The target was a nuclear transport factor 2 family protein from Cytophagia.

Target sequence: MKKILFLAILLVNTALFAQTDPSATPTDCTNAFFKGMLDENGTIIEKVITDDFTIISYDGMMADKDLVLQGVNGGFVVIETATVEDLRVRTYGDAAVVTGTWKAKGAIQGNTLSSQIVFSAMCVKVAGNWKMANMQFTAAQ

Starting binder: SPLSFAIHFFLGPQLVNLKSTYERLKEEGKTDPEKAKEAEETKKELDETEKLMKKLEEADKKAQ

A model of the two together, with the target as the first chain:
């Protein structure tokens, strides 16, 4: 009984901890970035962006790493559902361009939010780990 | 500010999505009454979103 229970616990724990390495590929890096947005978890985002990361919004507002992390951790937005669609990767040695569509529904300061964006992310491999150096997006039309 | 980032990254794109949808439905509604009705509904959402964005931007400005 105890040996069978250990096997069941091991199998369950292995499945629970079998996670995608967020820095293994440009795709993994990008998915982790949006996972951090979905979970409102700047720690996930911090692991997959460069120290000099920038994001450029549809209207030209620019934010650095610290502002992005504060905005994500700040509790202003609650994302209830989100998807990444049409994800495409072009790799050039240690650099990659990742494009796609991100659709999100939730609330901003308690008000209904529903939006979709088309994004382009530039990722770089740093010491064997893929990290996002830039994110730029526009509103999907 | 962190709230300004949240407004521009999340709410701003919604405003542009609604503007684009409204203009398309308005044009289609010239020959399709169901599209004209959808255009009016979209216009209401657009106006509400514009008001919300102004409200949050003013609140952010006063908090700084």
């Amino acid at each position: 009984m105890k040996k069978i229970l250990f096997l069941a616990i091991l199998l369950v724990n292995t499945a629970l901890f079998a996670q995608t390495d967020p820095s293994a590929t440009p795709t993994d890096c990008t998915n982790a970035f949006f996972k951090g947005m979905l979970d409102e978890n700047g720690t996930i985002i911090e692991k997959v962006i460069t120290d000099d990361f920038t994001i450029i919004s549809y209207d030209g507002m620019m934010a650095d790493k610290d502002l992005v992390l504060q905005g994500v951790n700040g509790g202003f937005v609650v994302i209830e559902t989100a998807t990444v669609e049409d994800l495409r990767v072009r790799t050039y040695g240690d650099a990659a361009v990742v494009t796609g569509t991100w659709k999100a529904k939730g609330a901003i300061q308690g008000n209904t939010l529903s939006s979709q964006i088309v994004f382009s992310a530039m990722c770089v491999k740093v010491a064997g780990n893929w990290k996002m150096a830039n994110m730029q997006f526009t509103a999907a039309q | 500010s962190p709230l300004s980032f949240a407004i521009h990254f999340f709410l701003g794109p919604q405003l542009v999505n609604l503007k684009s949808t409204y203009e398309r439905l308005k044009e289609e509604g010239k020959t399709d009454p169901e599209k004209a009705k959808e255009a009016e509904e979209t216009k209401k959402e657009l106006d509400e979103t514009e008001k919300l964005m102004k409200k949050l931007e003013e609140a952010d400005k006063k908090a700084q």

All structures here were computed rather than measured, so every effect on binding is a prediction.

## Variant 1: Ala59Met

Ala59Met left predicted binding essentially unchanged. In the binder's second helix, Ala59 had no lasting contact, and the longer methionine only grazed target Gln109, probably too little to matter. The starting design remained the incumbent.

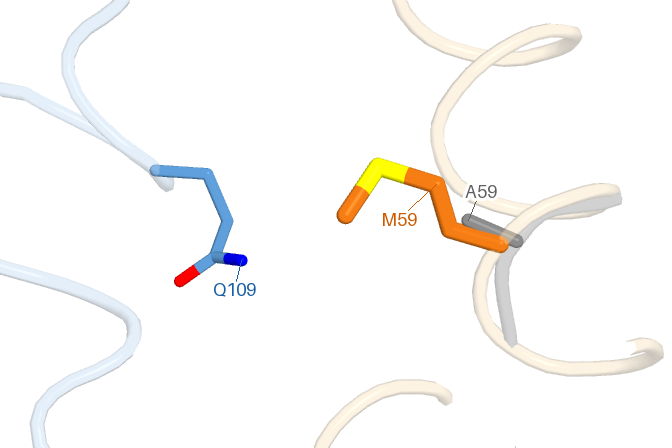
Ala59Met beside target Gln109, with the old side chain gray, the new one orange and target residues blue. Each close-up shows one of several predicted models, with close polar atoms joined by dashes; the text goes by what most predictions agree on, which may be fewer bonds.

## Variant 2: Leu56Asp

Leu56Asp was predicted to weaken binding and was dropped. Leu56, also in the second helix, had rested against target Ile108 and Gln109, whereas aspartate held no steady contact. A short, charged side chain was probably a poor partner for the nonpolar Ile108.

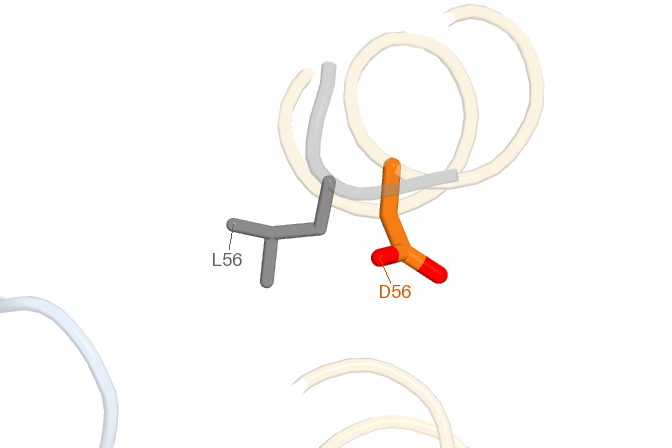
Leu56Asp, with the old binder laid onto the new pose and no target residue close enough to draw.

## Variant 3: Ser1Tyr and Gln14Asn

With Ser1Tyr and Gln14Asn, the modelled interaction got weaker. At the binder's N-terminus, tyrosine packed against target Leu67, which serine had only brushed, but binder Pro2 lost that same partner. In the first helix, the shorter Asn14 kept target Leu113 and Ser114 while losing glutamine's contact with Ser115 and its hydrogen bond to the Ser114 backbone. Either edit could have been responsible, and neither was kept.

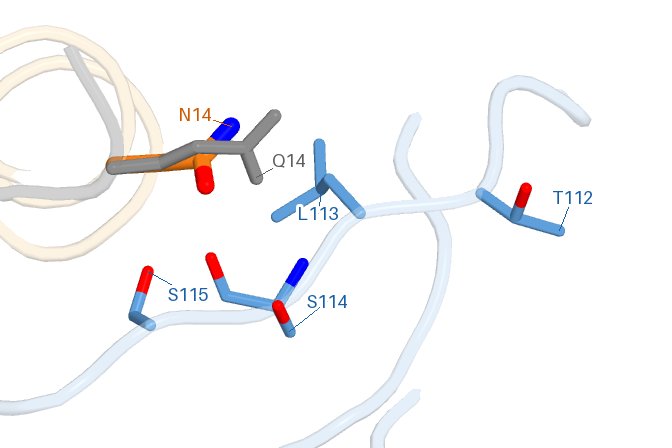
Gln14Asn with target Thr112, Leu113, Ser114 and Ser115.

## Variant 4: Ser1Ile

Ser1Ile was expected to hurt binding and was discarded. Like tyrosine, isoleucine settled against target Leu67 while binder Pro2 lost its hold there. This suggested that a bulky first residue competed with its neighbor for the same surface.

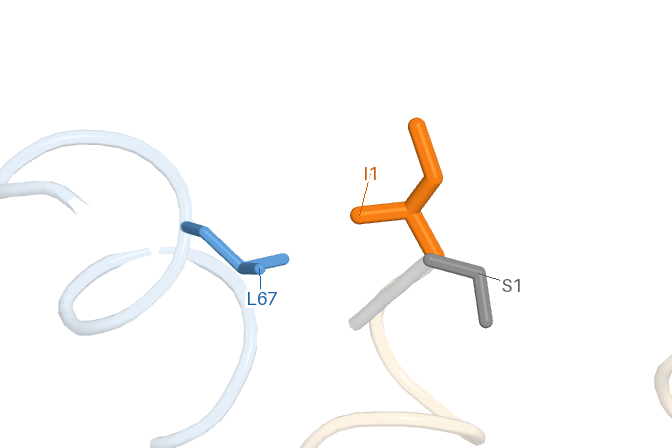
Ser1Ile with target Leu67.

## Variant 5: Phe5Leu and Phe9Leu

Phe5Leu and Phe9Leu together were predicted to strengthen binding, giving a new incumbent. Both sat in the first helix. Leu5 retained target Ala63, Leu67 and Val68 but gave up Gly71, while Leu9 retained Ile55 and Phe137 and exchanged Met37 for Ser57. Leucines may have fitted this largely nonpolar surface more comfortably than rigid rings, though their separate contributions were unknown.

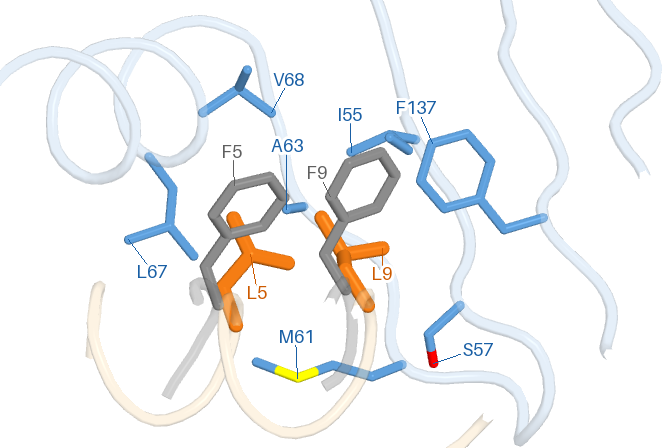
Phe5Leu and Phe9Leu with target Ile55, Ser57, Met61, Ala63, Leu67, Val68 and Phe137.

## Variant 6: Leu56Tyr

Leu56Tyr weakened the modelled interaction, so leucine stayed. Tyrosine kept target Gln109 and formed a hydrogen bond to Asn111, but lost Ile108. Aspartate had lost Ile108 too, suggesting that this nonpolar contact was worth more than an added polar one.

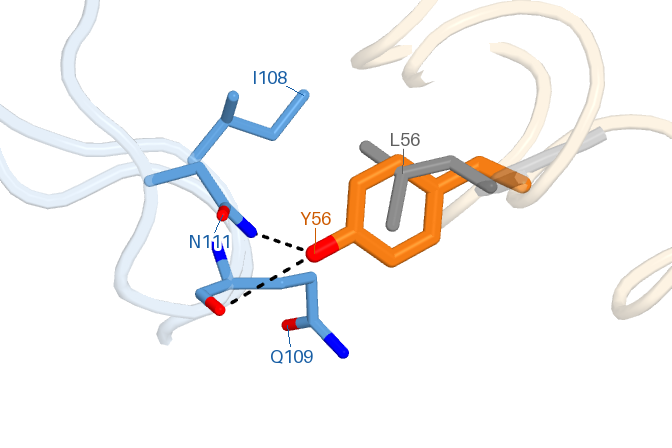
Leu56Tyr with target Ile108, Gln109 and Asn111.

## Variant 7: Pro13Gly

Pro13Gly was expected to hurt and was rejected. In the binder's first helix, the proline ring had nestled against target Tyr58, Ile117 and Ala139. Glycine only skimmed Tyr58 and Ala139, probably leaving the space underfilled and the backbone more flexible.

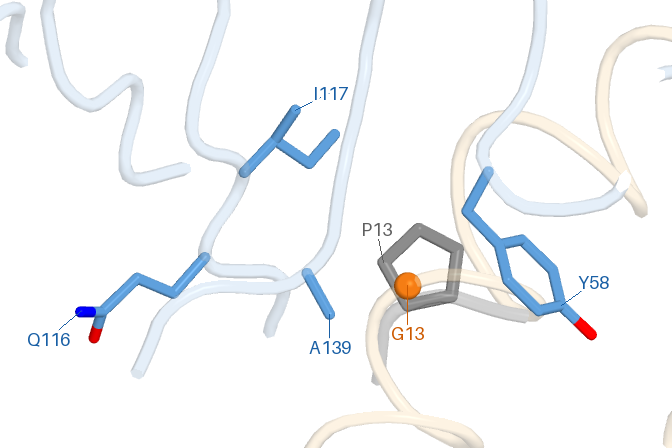
Pro13Gly with target Tyr58, Gln116, Ile117 and Ala139.

## Variant 8: Lys55Val

Predicted binding held about level with Lys55Val. Neither side chain at this second-helix position made steady contact with the target, consistent with the neutral result. The incumbent kept its lysine.

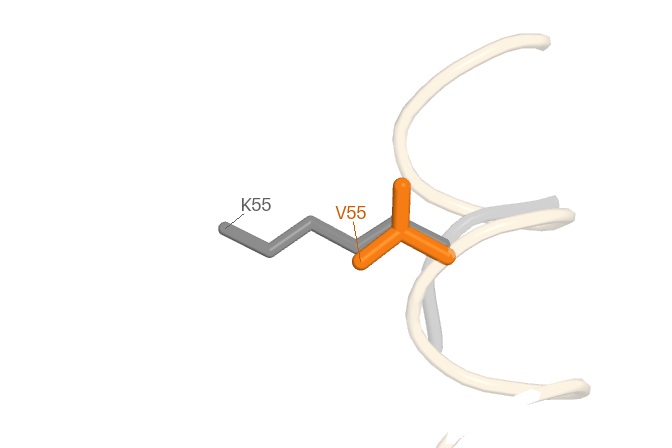
Lys55Val, with no target residue near enough to draw.

## Variant 9: Leu5Phe and Leu9Ile

Leu5Phe with Leu9Ile was predicted to weaken binding, and both leucines were retained. Phe5 added target Met61 and Gly71 to its partners, and Ile9 touched the same residues as leucine. However, binder Phe10 lost its backbone hydrogen bond to target Ser115, and binder Pro13 lost target Ala139. The ring or isoleucine's branching near the backbone may have changed how the helix sat.

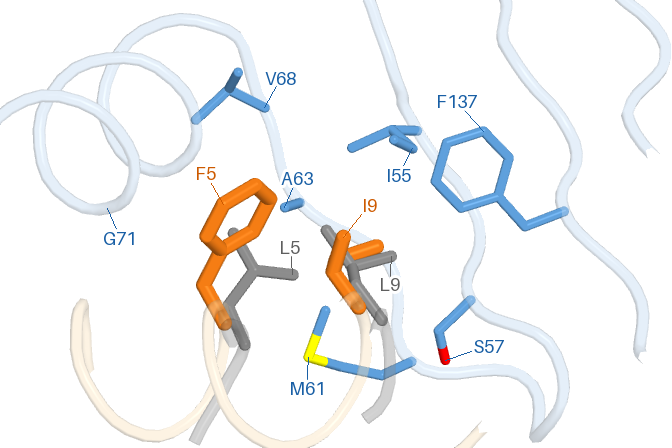
Leu5Phe and Leu9Ile with target Ile55, Ser57, Met61, Ala63, Val68, Gly71 and Phe137.

## Variant 10: Leu9Val and Phe10Ala

The modelled interaction got weaker with Leu9Val and Phe10Ala, and the pair was dropped. Val9 kept target Phe137 but no longer reached Ile55 or Ser57. Ala10 kept Leu113 but lost Val77, Trp102 and the backbone hydrogen bond to Ser115. Shrinking both side chains probably left hydrophobic space empty, though the cost could not be divided between them.

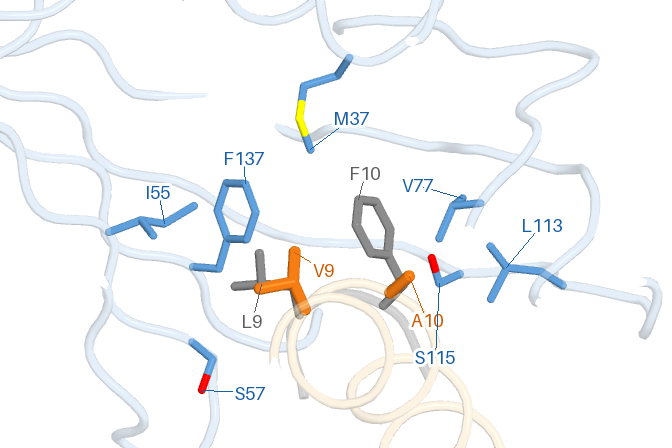
Leu9Val and Phe10Ala with target Met37, Ile55, Ser57, Val77, Leu113, Ser115 and Phe137.

## Variant 11: Pro13Phe

Pro13Phe was predicted to weaken binding severely and was rejected. The variant could not be placed reliably on the target, so its contacts were uncertain. Alongside the glycine result, this suggested that the space by target Tyr58 and Ile117 needed filling but could not take a large ring.

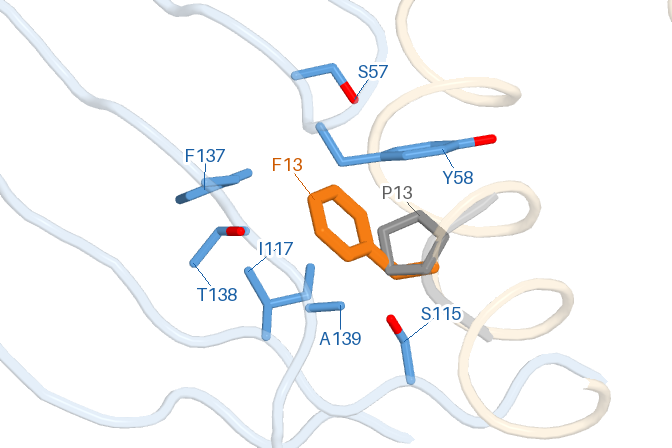
Pro13Phe with target Ser57, Tyr58, Ser115, Ile117, Phe137, Thr138 and Ala139.

## Variant 12: Leu5Val

Leu5Val was expected to hurt binding, leaving the incumbent in place. Valine kept target Ala63 and Leu67 and picked up Met61, but lost Val68. Its shorter reach and poorer fit to helical geometry were both plausible causes.

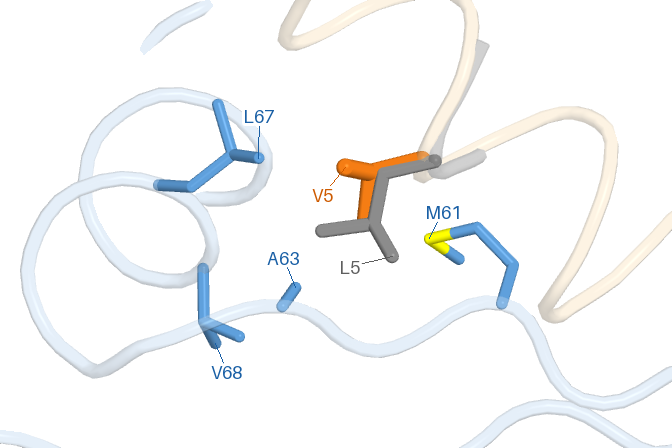
Leu5Val with target Met61, Ala63, Leu67 and Val68.

## Variant 13: Ser1Met and Leu3Trp

Ser1Met and Leu3Trp weakened the modelled interaction and were not carried forward. Met1 packed against target Leu67, and Trp3 added Ile108 to leucine's partners, Phe76 and Gln109. Yet the binder shifted, and its Pro2 came away from target Leu67, Gln70 and Phe76. Crowding near the N-terminus was again a likely cause, though either edit could have contributed.

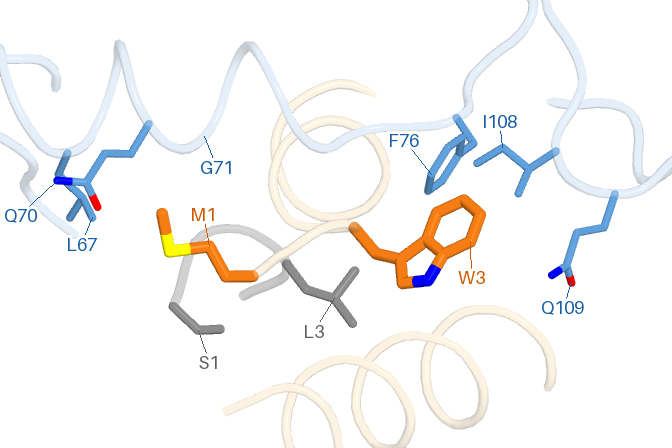
Ser1Met and Leu3Trp with target Leu67, Gln70, Gly71, Phe76, Ile108 and Gln109.

## Variant 14: Leu52Phe

Leu52Phe made little difference to predicted binding, and the incumbent stood. From the second helix, leucine had touched target Asn111, while phenylalanine also reached Ile108 and Gln109. Binder Leu56 lost Ile108 at the same time, so the ring may merely have taken over a neighbor's job.

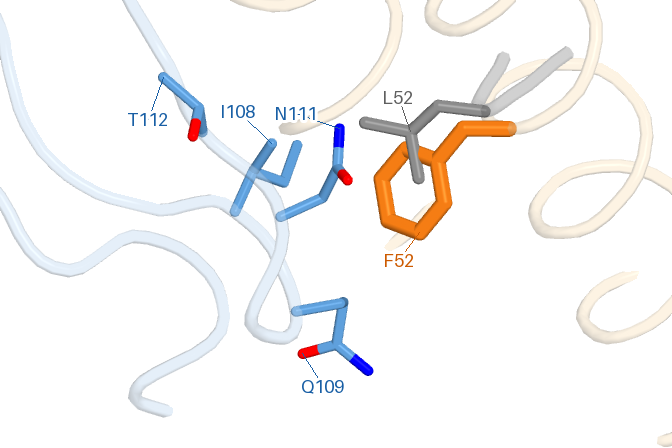
Leu52Phe with target Ile108, Gln109, Asn111 and Thr112.

## Variant 15: Pro2Met and Ile7Tyr

Pro2Met with Ile7Tyr was expected to hurt binding badly and was discarded. Met2 kept target Leu67 and Phe76 but lost Gln70, and Tyr7 gave up isoleucine's faint contact with Ile108. Binder Leu5 also lost target Ala63 and Val68. The start of the first helix may have become less well seated, but neither edit was tested alone.

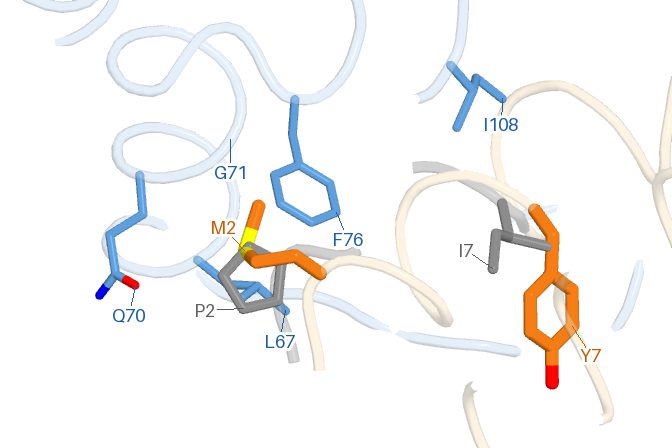
Pro2Met and Ile7Tyr with target Leu67, Gln70, Gly71, Phe76 and Ile108.

## Variant 16: Leu11Met

Leu11Met strengthened the modelled interaction and became the incumbent. In the first helix, leucine had only grazed target Ile108 and Leu113, whereas methionine packed against both. Its longer, flexible side chain probably bridged the gap to this hydrophobic pair. Nearby, binder Gln14 moved its hydrogen bond from the backbone of target Ser114 to that of Gln116.

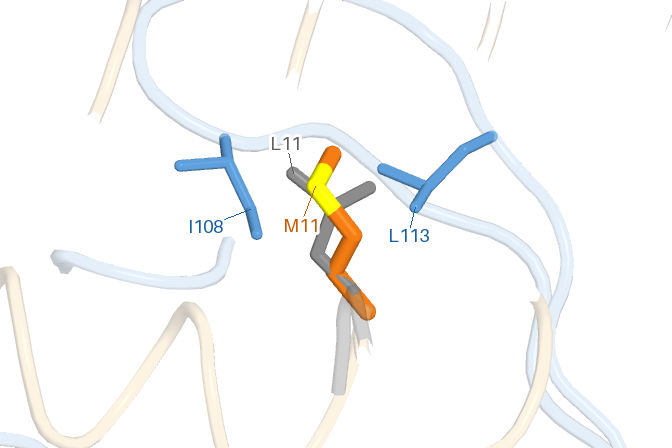
Leu11Met with target Ile108 and Leu113.

## Variant 17: Met53Gln

Met53Gln was predicted to strengthen binding and was kept. Neither residue at this second-helix position had steady contact with the target. Binder Pro13 gained target Thr138, but the contacts offered no clear explanation for the improvement.

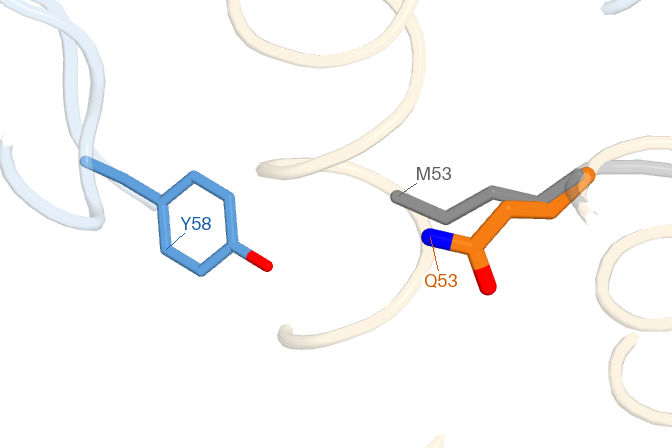
Met53Gln with target Tyr58.

## The final design

The best design carried Phe5Leu, Phe9Leu, Leu11Met and Met53Gln. It was predicted to bind far more strongly than the starting design, with a confidently modelled interface.

Final binder: SPLSLAIHLFMGPQLVNLKSTYERLKEEGKTDPEKAKEAEETKKELDETEKLQKKLEEADKKAQ

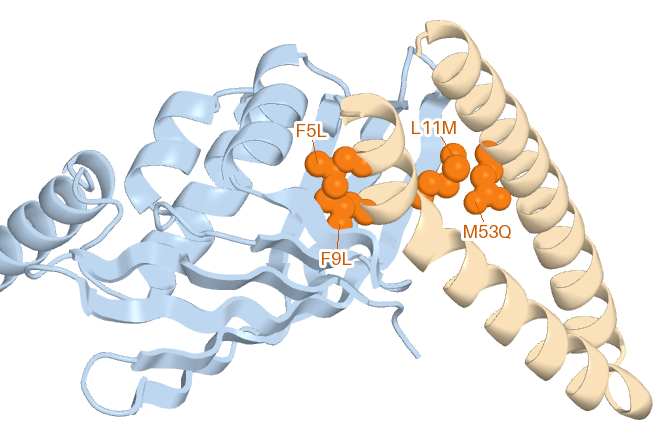
The final complex, with the target pale blue, the binder pale orange and side chains that differ from the start as orange spheres.

## What the predictions favored

The binder's first helix carried most of the interface, and the predictions favored well-fitted nonpolar side chains along it. These were leucine at position 5 against target Ala63, Leu67 and Val68, leucine at 9 against Ile55 and Phe137, and methionine at 11 against Ile108 and Leu113. Binder Phe10 filled a broad site including target Val77, Ile79 and Trp102. Compact prolines suited position 2, by target Leu67, Gln70 and Phe76, and position 13, by Tyr58 and Ile117.

Polar binder residues supplied hydrogen bonds: His8 to target Asp59, Gln14 to the Gln116 backbone, and Asn17 to the backbones of Gln116 and Ala140. In the second helix, the predictions favored leucine at 56 against target Ile108 and, for unclear reasons, glutamine at 53.

They argued against bulk at binder position 1, valine at 5, shrinking 9 and 10 together, glycine or phenylalanine at 13, aspartate or tyrosine at 56, and Pro2Met combined with Ile7Tyr. New contacts tended to bring no predicted benefit when they displaced a neighbor's.